# A nanobody interface with a DUF2190 family protein

The target, a DUF2190 family protein from the Terrabacteria group, presents a site where hydrophobic side chains on β-strands lie among lysines and a glutamate. A binder must cover the nonpolar surface while leaving those charges either solvated or paired. All structures and binding effects described here come from structure prediction, not laboratory measurement.

Target sequence: MAENLKFIGTHGIGTVPTDPASPASGDPVLVGKIGGVAVNAKDGSGNTVVDFGPSVYSLSVKGIDGVGNAAVAVGDEIFYVTADTPKLSKKATGVHYGFALEAITSGSTATIKVLVK

Starting nanobody: EVQLVESGGGVVQPGGSLRLSCAASGSNLDESVAAWYRQAPGKQRELVALIANEELIVSADSVKGRFTISRVNAKDTVYLQMNSLRPEDTALYYCYMLTLAGGEYLKYWGQGTLVTVSS

Structure prediction before any mutation:
Amino acid sequence: MAENLKFIGTHGIGTVPTDPASPASGDPVLVGKIGGVAVNAKDGSGNTVVDFGPSVYSLSVKGIDGVGNAAVAVGDEIFYVTADTPKLSKKATGVHYGFALEAITSGSTATIKVLVK
Amino acid sequence: EVQLVESGGGVVQPGGSLRLSCAASGSNLDESVAAWYRQAPGKQRELVALIANEELIVSADSVKGRFTISRVNAKDTVYLQMNSLRPEDTALYYCYMLTLAGGEYLKYWGQGTLVTVSS
């Protein structure tokens, strides 16, 4: 890591290509391989401000891993999978998104606090 | 490449204290997420404490009030102060760090340091 890199963004400003392409405010998004939360919905000019963390948001997460149903424990790594609904789970084939701060019963979908980073 | 070296594990009586250290080499970690996880035999690895910045610290309920994570950026070192230790705290303790390089997050794990709390 370069010695002169002291801060890596907490908020992005301006036009950012995201997955999904037109997120609602508060939606989890992916920008390249970096997870974040859309601060606003993408406007008619294609502008979205993304919060890349470190931050805590209440986000929908499903208690699954790449094998099947799985409980989510506090501190479990959360991944983003573009094709899934909800996009966040324990599926390690996805892109690193953050950390669960609350538990989920195996196989359930719940809105929980997630550390985004 | 970042390498994490844990130290401070050992055998301690119930009610005792230990301080774990994790020294990072090969990178500046001011902006990293650092954490301690633990794994007892036959159990899944679980979060003990995580520090994302000075104001964003998370601890497992089982250790709240007893364990404190801290970071000294000038030394690139993360600590876990463990007080009022119990036999159920017996586990291999792993340092974890998440850092950003080349547009993606990279994860680093230490090899672990053993903590045994025996009556």
């Amino acid at each position: 890591m370069a010695e002169n890199l002291k801060f890596i963004g907490t908020h992005g400003i301006g036009t950012v290509p995201t997955d999904p392409a037109s997120p609602a405010s508060g939606d989890p998004v992916l920008v390249g391989k970096i997870g974040g939360v859309a601060v606003n919905a993408k406007d008619g000019s294609g502008n979205t401000v993304v919060d890349f963390g470190p931050s805590v948001y209440s986000l929908s997460v499903k208690g699954i891993d790449g094998v099947g149903n799985a409980a989510v424990a506090v501190g479990d790594e959360i991944f983003y999978v573009t094709a899934d609904t909800p996009k966040l789970s324990k599926k390690a084939t996805g892109v690193h998104y953050g950390f669960a701060l609350e538990a989920i019963t195996s196989g359930s979908t719940a809105t929980i606090k997630v550390l985004v980073k | 490449e970042v390498q994490l070296v844990e130290s401070g594990g050992g055998v301690v009586q119930p009610g005792g204290s230990l301080r774990l250290s994790c020294a990072a080499s090969g990178s500046n970690l001011d902006e990293s997420v650092a954490a301690w996880y633990r794994q007892a035999p036959g159990k899944q690895r679980e979060l003990v404490a995580l520090i994302a910045n000075e104001e964003l610290i998370v601890s497992a309920d089982s250790v709240k009030g007893r364990f404190t994570i801290s970071r000294v950026n000038a030394k690139d070192t993360v600590y876990l102060q463990m007080n009022s230790l119990r036999p159920e705290d017996t586990a291999l303790y792993y340092c974890y760090m998440l850092t950003l390089a080349g547009g993606e997050y990279l994860k680093y794990w230490g090899q672990g340091t053993l903590v045994t709390v025996s009556s």

Numbering is sequential along each chain rather than by an antibody scheme, and residues belong to the binder unless marked as the target's. Each variant is built on and compared with the baseline, the best design so far.

## The hydrophobic center

Initially, V33 in CDR1, L50 in CDR2, and Y96 and L98 in CDR3 surround target F99. Two other CDR3 residues form salt bridges, E104 with target K33 and K107 with target E77.

With E31V, L50V and Y96V, predicted binding drops sharply. In the baseline, E31 makes a backbone hydrogen bond to target K117, L50 rests against target F99 and L115, and Y96 also meets target F99. The variant has no reliable pose, but the shorter valines at 50 and 96 plausibly leave the target's ring poorly covered.

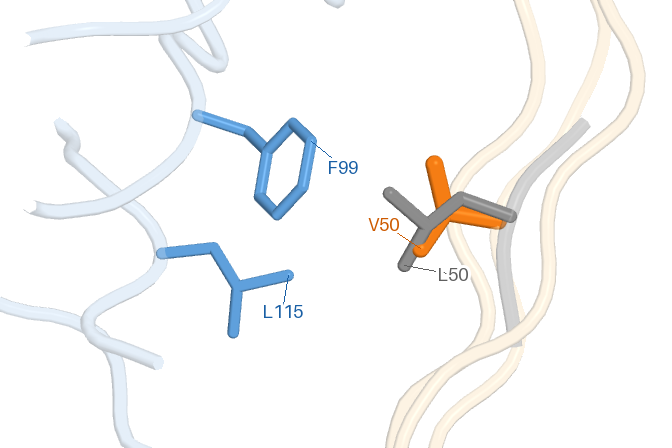
L50V overlaid on the baseline pose near target F99 and L115, with the old side chain gray, the new one orange and target residues blue. Throughout, dashed lines are the polar contacts of just the one model drawn; some don't hold up in repeat predictions, and the text doesn't count them.

With S27G, L100A and Y105N in place, the binder is predicted to fall far short of the baseline. S27 in CDR1 has no stable contact to lose, whereas L100 in CDR3 touches target I34, and Y105 spans target I34, H96 and K117. Shrinking both may remove too much nonpolar surface, although the new contacts are uncertain.

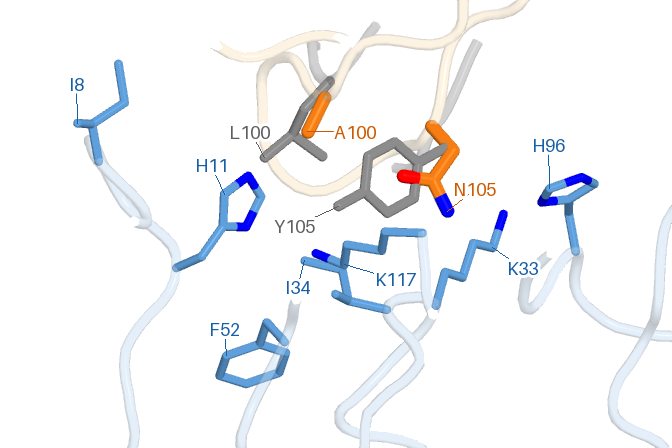
Y105N and L100A, with target I34, H96 and K117.

Carrying L50F, Y96A and Y105F, the nanobody is expected to bind much less readily, and it cannot be placed with confidence. Alanine removes a ring that lies against target F99, and adding one at 50 evidently does not rescue the combination. The cost of losing the Y105 hydroxyl cannot be separated out.

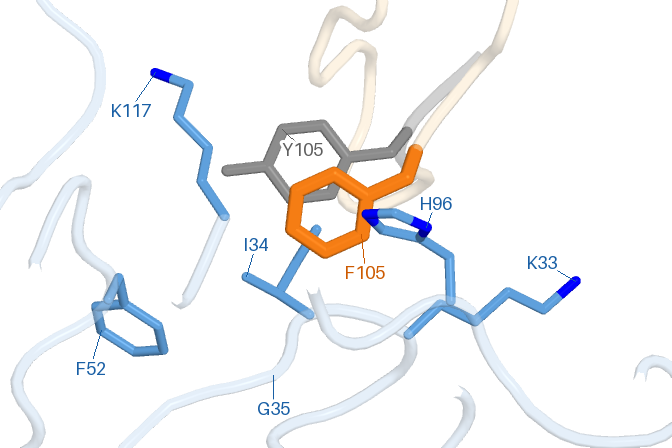
Y105F overlaid on the baseline pose, near target I34, H96 and K117.

For N53R, L98G and Y105Q, computed binding is greatly weakened relative to the baseline, with no dependable pose. N53 in CDR2 only grazes target P54. The likelier causes are loss of the Y105 ring and of the L98 side chain, which reaches target H96, F99 and K117.

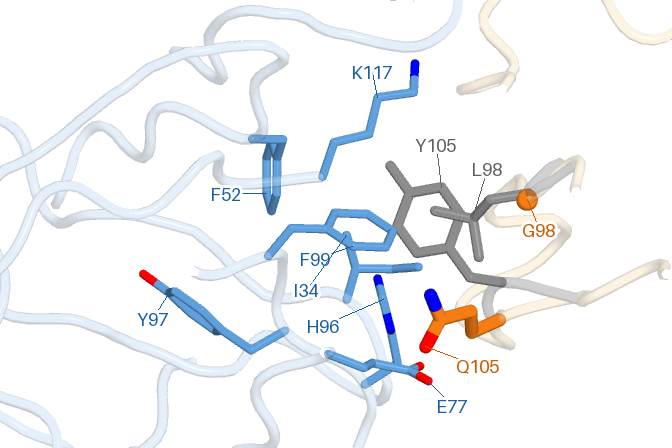
Y105Q and L98G overlaid on the baseline pose, near target H96, F99 and K117.

## CDR1 and CDR3 around the target's lysines

Together, N28T, E31P and L106V leave predicted binding about as it is. Positions 28 in CDR1 and 106 in CDR3 make no lasting contact before or after. The bond from E31 to target K117 disappears, while Y105 gains a hydrogen bond to that lysine's backbone, perhaps compensating. The starting design remains the baseline.

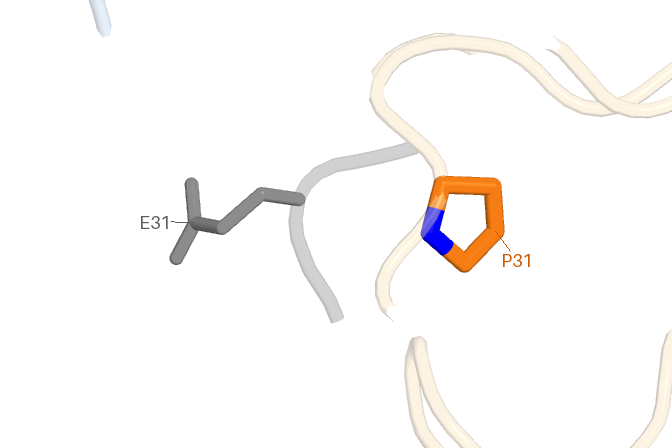
E31P, with the baseline binder overlaid on the variant's pose.

The E31F, L98Q and G103A substitutions seem to hurt modelled binding severely, leaving the pose unresolved. Glutamine puts a polar amide where leucine covers the target's rings, which may be costly to bury. G103 in CDR3 merely brushes target K33 and I34, though its flexibility could matter.

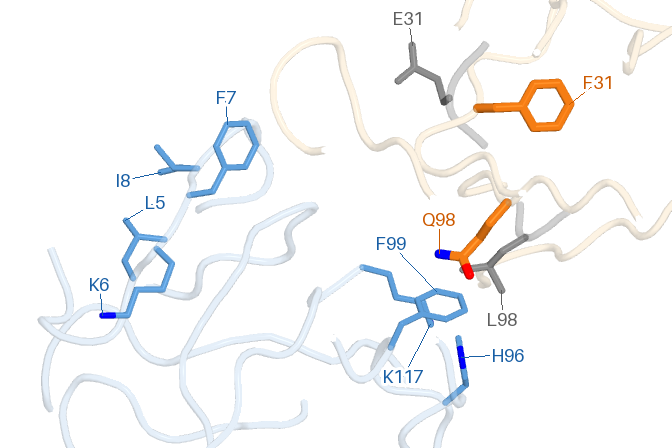
L98Q and E31F, with target F7, H96, F99 and K117.

With E31Q, T99N and Y105W, predicted binding goes down. Q31 loses the bond to target K117, and position 99 in CDR3 stays without a stable partner. W105 keeps target H96 and K117 and hydrogen-bonds to the backbone of target K33, but leaves target I34. That new bond and closer packing of N53 against target P54 apparently do not offset the losses.

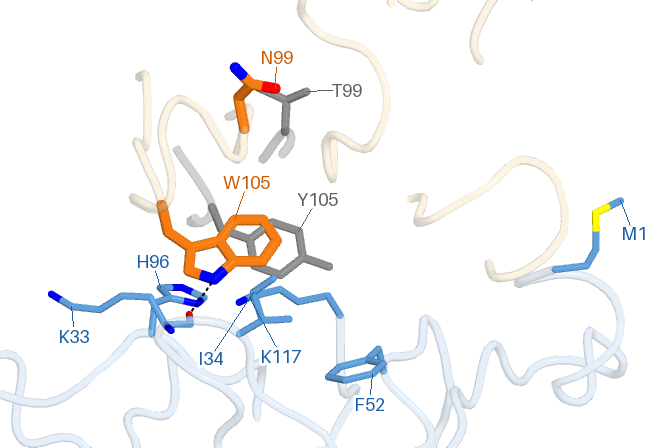
Y105W and T99N, with target K33, I34, H96 and K117.

Once E31D, V33G and L98F are in place, the binder is predicted to underperform the baseline badly. Glycine deletes the side chain that meets target F99 and K117, while a rigid phenylalanine may fit poorly in the space of L98. No trustworthy pose is available to check either idea.

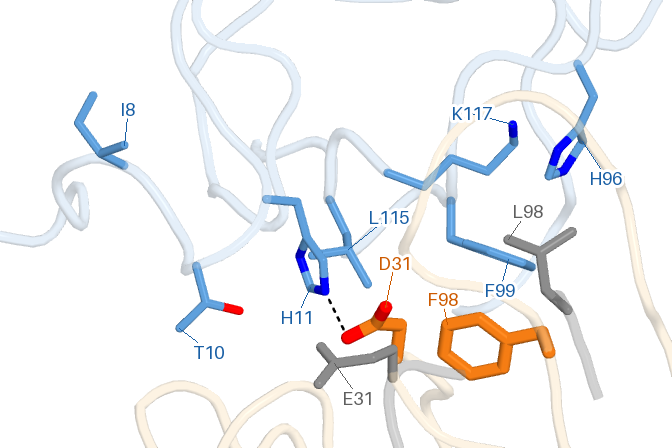
L98F and E31D, with target H96, F99 and K117.

Bearing D30Q, E31D and T99R, the nanobody is expected to bind less readily. None of the new residues holds a target contact, and of the old ones only E31 does. Its lost hydrogen bond is an incomplete explanation, since the E31P variant tolerates that loss.

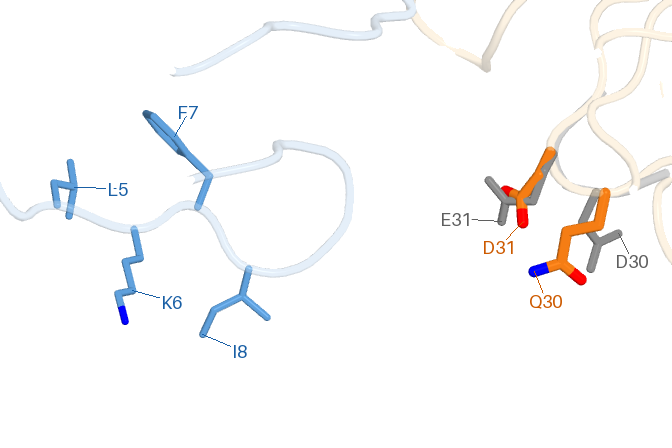
E31D and D30Q, with target L5, K6, F7 and I8.

For S27I, T99I and Y105W, computed binding is far weaker than the baseline's, and the placement is uncertain. Of the replaced residues, only Y105 steadily engages the target. Tryptophan allows a defined pose in the earlier variant, so the isoleucines may contribute by altering loop shape.

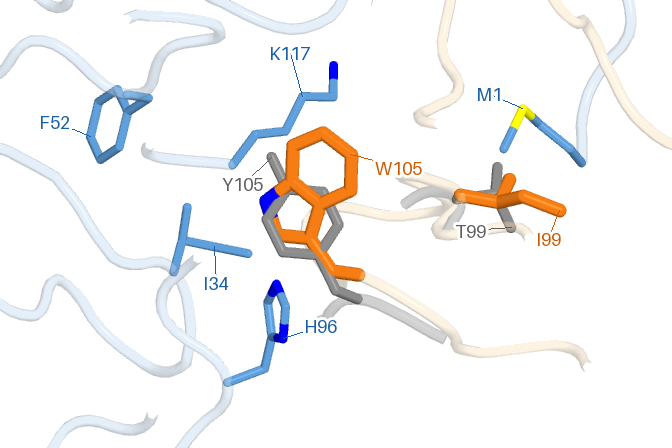
Y105W and T99I overlaid on the baseline pose, near target I34, H96 and K117.

Introducing Y96T, G103R and E104L greatly weakens predicted binding and yields no credible pose. Leucine cannot keep the salt bridge to target K33, and arginine adds positive charge near that lysine. This mismatch may compound the loss of the Y96 ring from target F99.

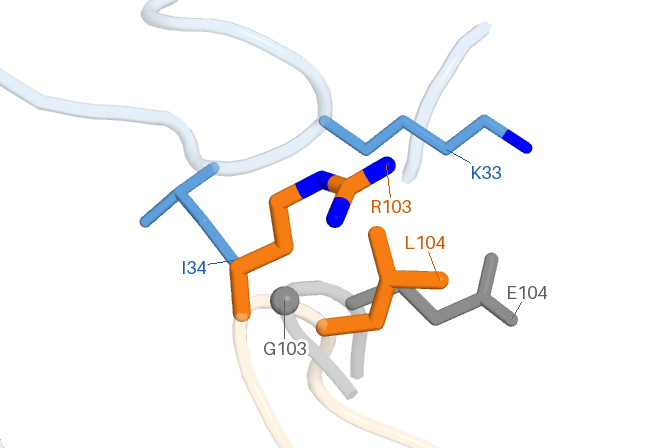
E104L and G103R overlaid on the baseline pose, near target K33 and I34.

The S32D, A34M and A101R substitutions seem to help modelled binding, and all three enter the baseline. Positions 32 and 34 in CDR1 and 101 in CDR3 have no persistent target contact before or after, and L98 loses touch with target K117. The contacts do not explain the gain, though an effect on loop conformation is possible.

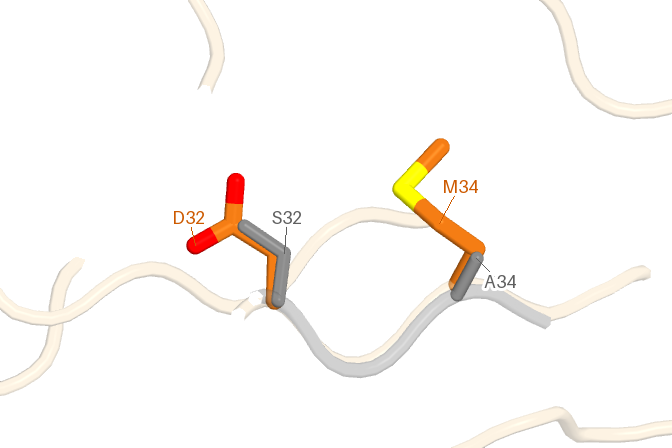
S32D and A34M, with no target residue close enough to draw.

## Target E77 and the neighboring hydrophobic surface

With Y96T, L98K and Y105W, predicted binding falls below the new baseline. K98 still lies against target H96 and F99 and adds a salt bridge to target E77, while L56 gains contact with target S55. However, T96 no longer reaches target F99. W105 retains target H96 and bonds to the backbone of target K33, but gives up target I34 and K117, and E104 loses its packing against target K33. The lost packing appears to outweigh the new polar interactions.

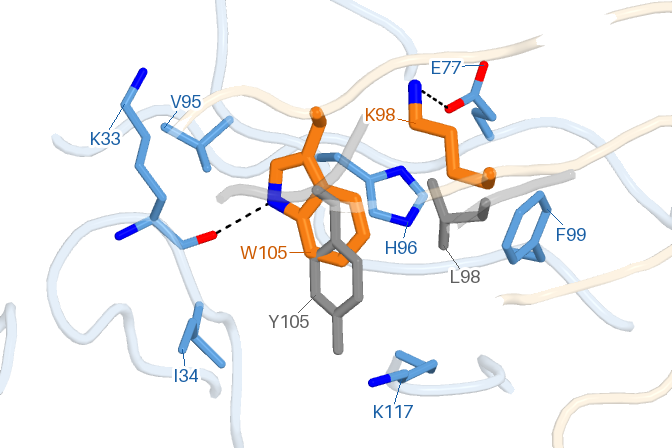
Y105W and L98K, with target K33, E77, H96 and F99.

With E31P, T99A and K107S in place, the binder is predicted to outperform the baseline, and all three are carried forward. S107 replaces the salt bridge to target E77 with a hydrogen bond, and Y96 now bonds to that glutamate too, perhaps because serine leaves more room. P31 loses the backbone bond to target K117, but the previously introduced D32 now lies against that lysine in a salt bridge. A99 has no stable contact, and A52 parts from target L115. The reorganized polar contacts plausibly explain the gain, although no substitution is tested alone.

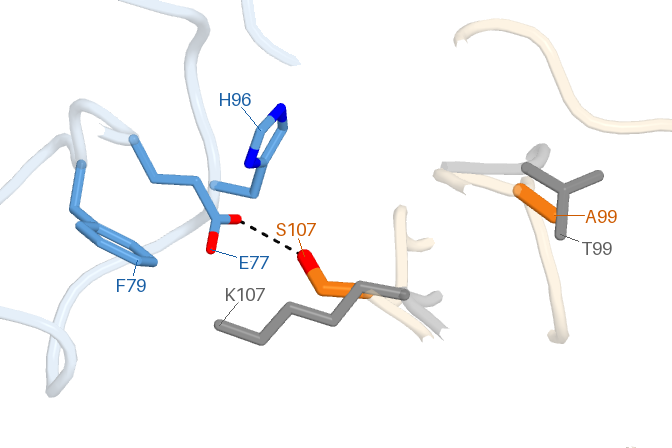
K107S and T99A, with target E77, F79 and H96.

Given Y96N, G103R and E104Y, the nanobody is expected to bind far less readily, and its pose is undetermined. Y96 now serves both target E77 and F99, a span that asparagine is probably too short to cover. The other substitutions again remove the acidic partner of target K33 and put a positive charge nearby.

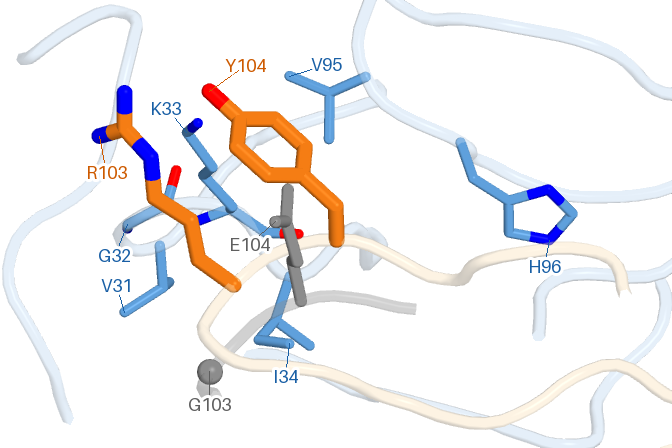
E104Y and G103R overlaid on the baseline pose, near target K33 and I34.

For V33M, Y96L and L98K, computed binding is severely weakened relative to the baseline. All three original residues touch target F99. No reliable pose emerges, but a longer side chain at 33, a lost ring and hydroxyl at 96, and a charge at 98 probably disrupt that cluster.

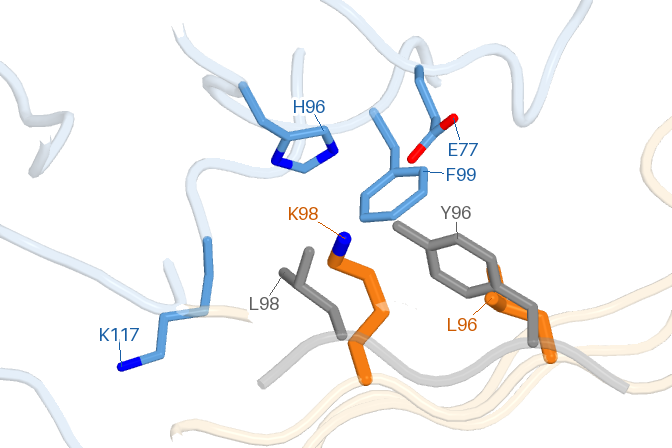
L98K and Y96L, with target E77, H96, F99 and K117.

Combining L50V, L100V and G103L sharply weakens predicted binding and leaves the placement in doubt. L100 and G103 only skim the target in this baseline, whereas L50 covers target F99 and L115. Valine may be too short there, or leucine at 103 may distort CDR3.

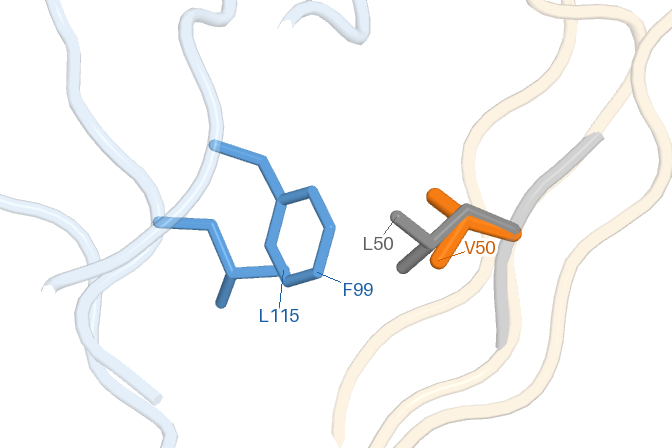
L50V overlaid on the baseline pose, near target F99 and L115.

## The whole interface

The best design carries E31P, S32D, A34M, T99A, A101R and K107S. It is predicted to bind far better than the starting nanobody, with a confidently modelled interface.

Final nanobody: EVQLVESGGGVVQPGGSLRLSCAASGSNLDPDVMAWYRQAPGKQRELVALIANEELIVSADSVKGRFTISRVNAKDTVYLQMNSLRPEDTALYYCYMLALRGGEYLSYWGQGTLVTVSS

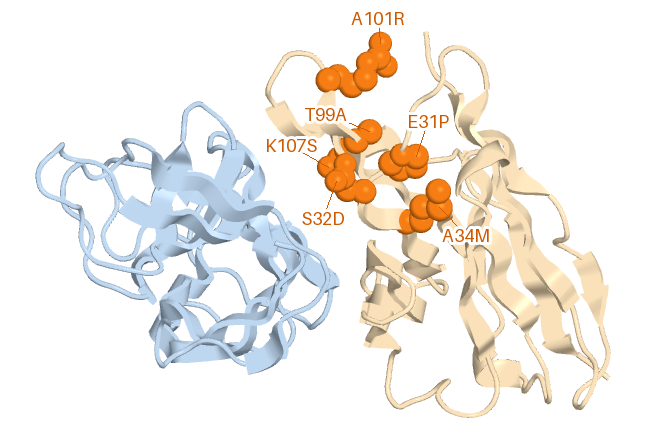
The final complex, with the target pale blue, the binder pale orange and side chains that differ from the start as orange spheres.

The predictions favor a close-fitting hydrophobic cluster of V33, L50, Y96 and L98 around target F99, with tyrosine at 105 spanning target I34, H96 and K117. In the framework, Y37 bonds to the backbone of target G75 and L47 covers target V74 and G75. In CDR2, A52, L56 and V58 extend the nonpolar contact over target P54, L115 and L101. These five supporting positions are never varied.

For the target's charges, the predictions favor acidic residues at 32 and 104, facing target K117 and K33, and hydroxyl groups from Y96 and S107, facing target E77. The backbone bond at 31 appears dispensable. They disfavor variants that resize the hydrophobic cluster or make it more polar, replace Y105 even with another aromatic residue, enlarge G103, or remove the acid at 104. Because the substitutions come in groups, each of these preferences is an inference from combinations.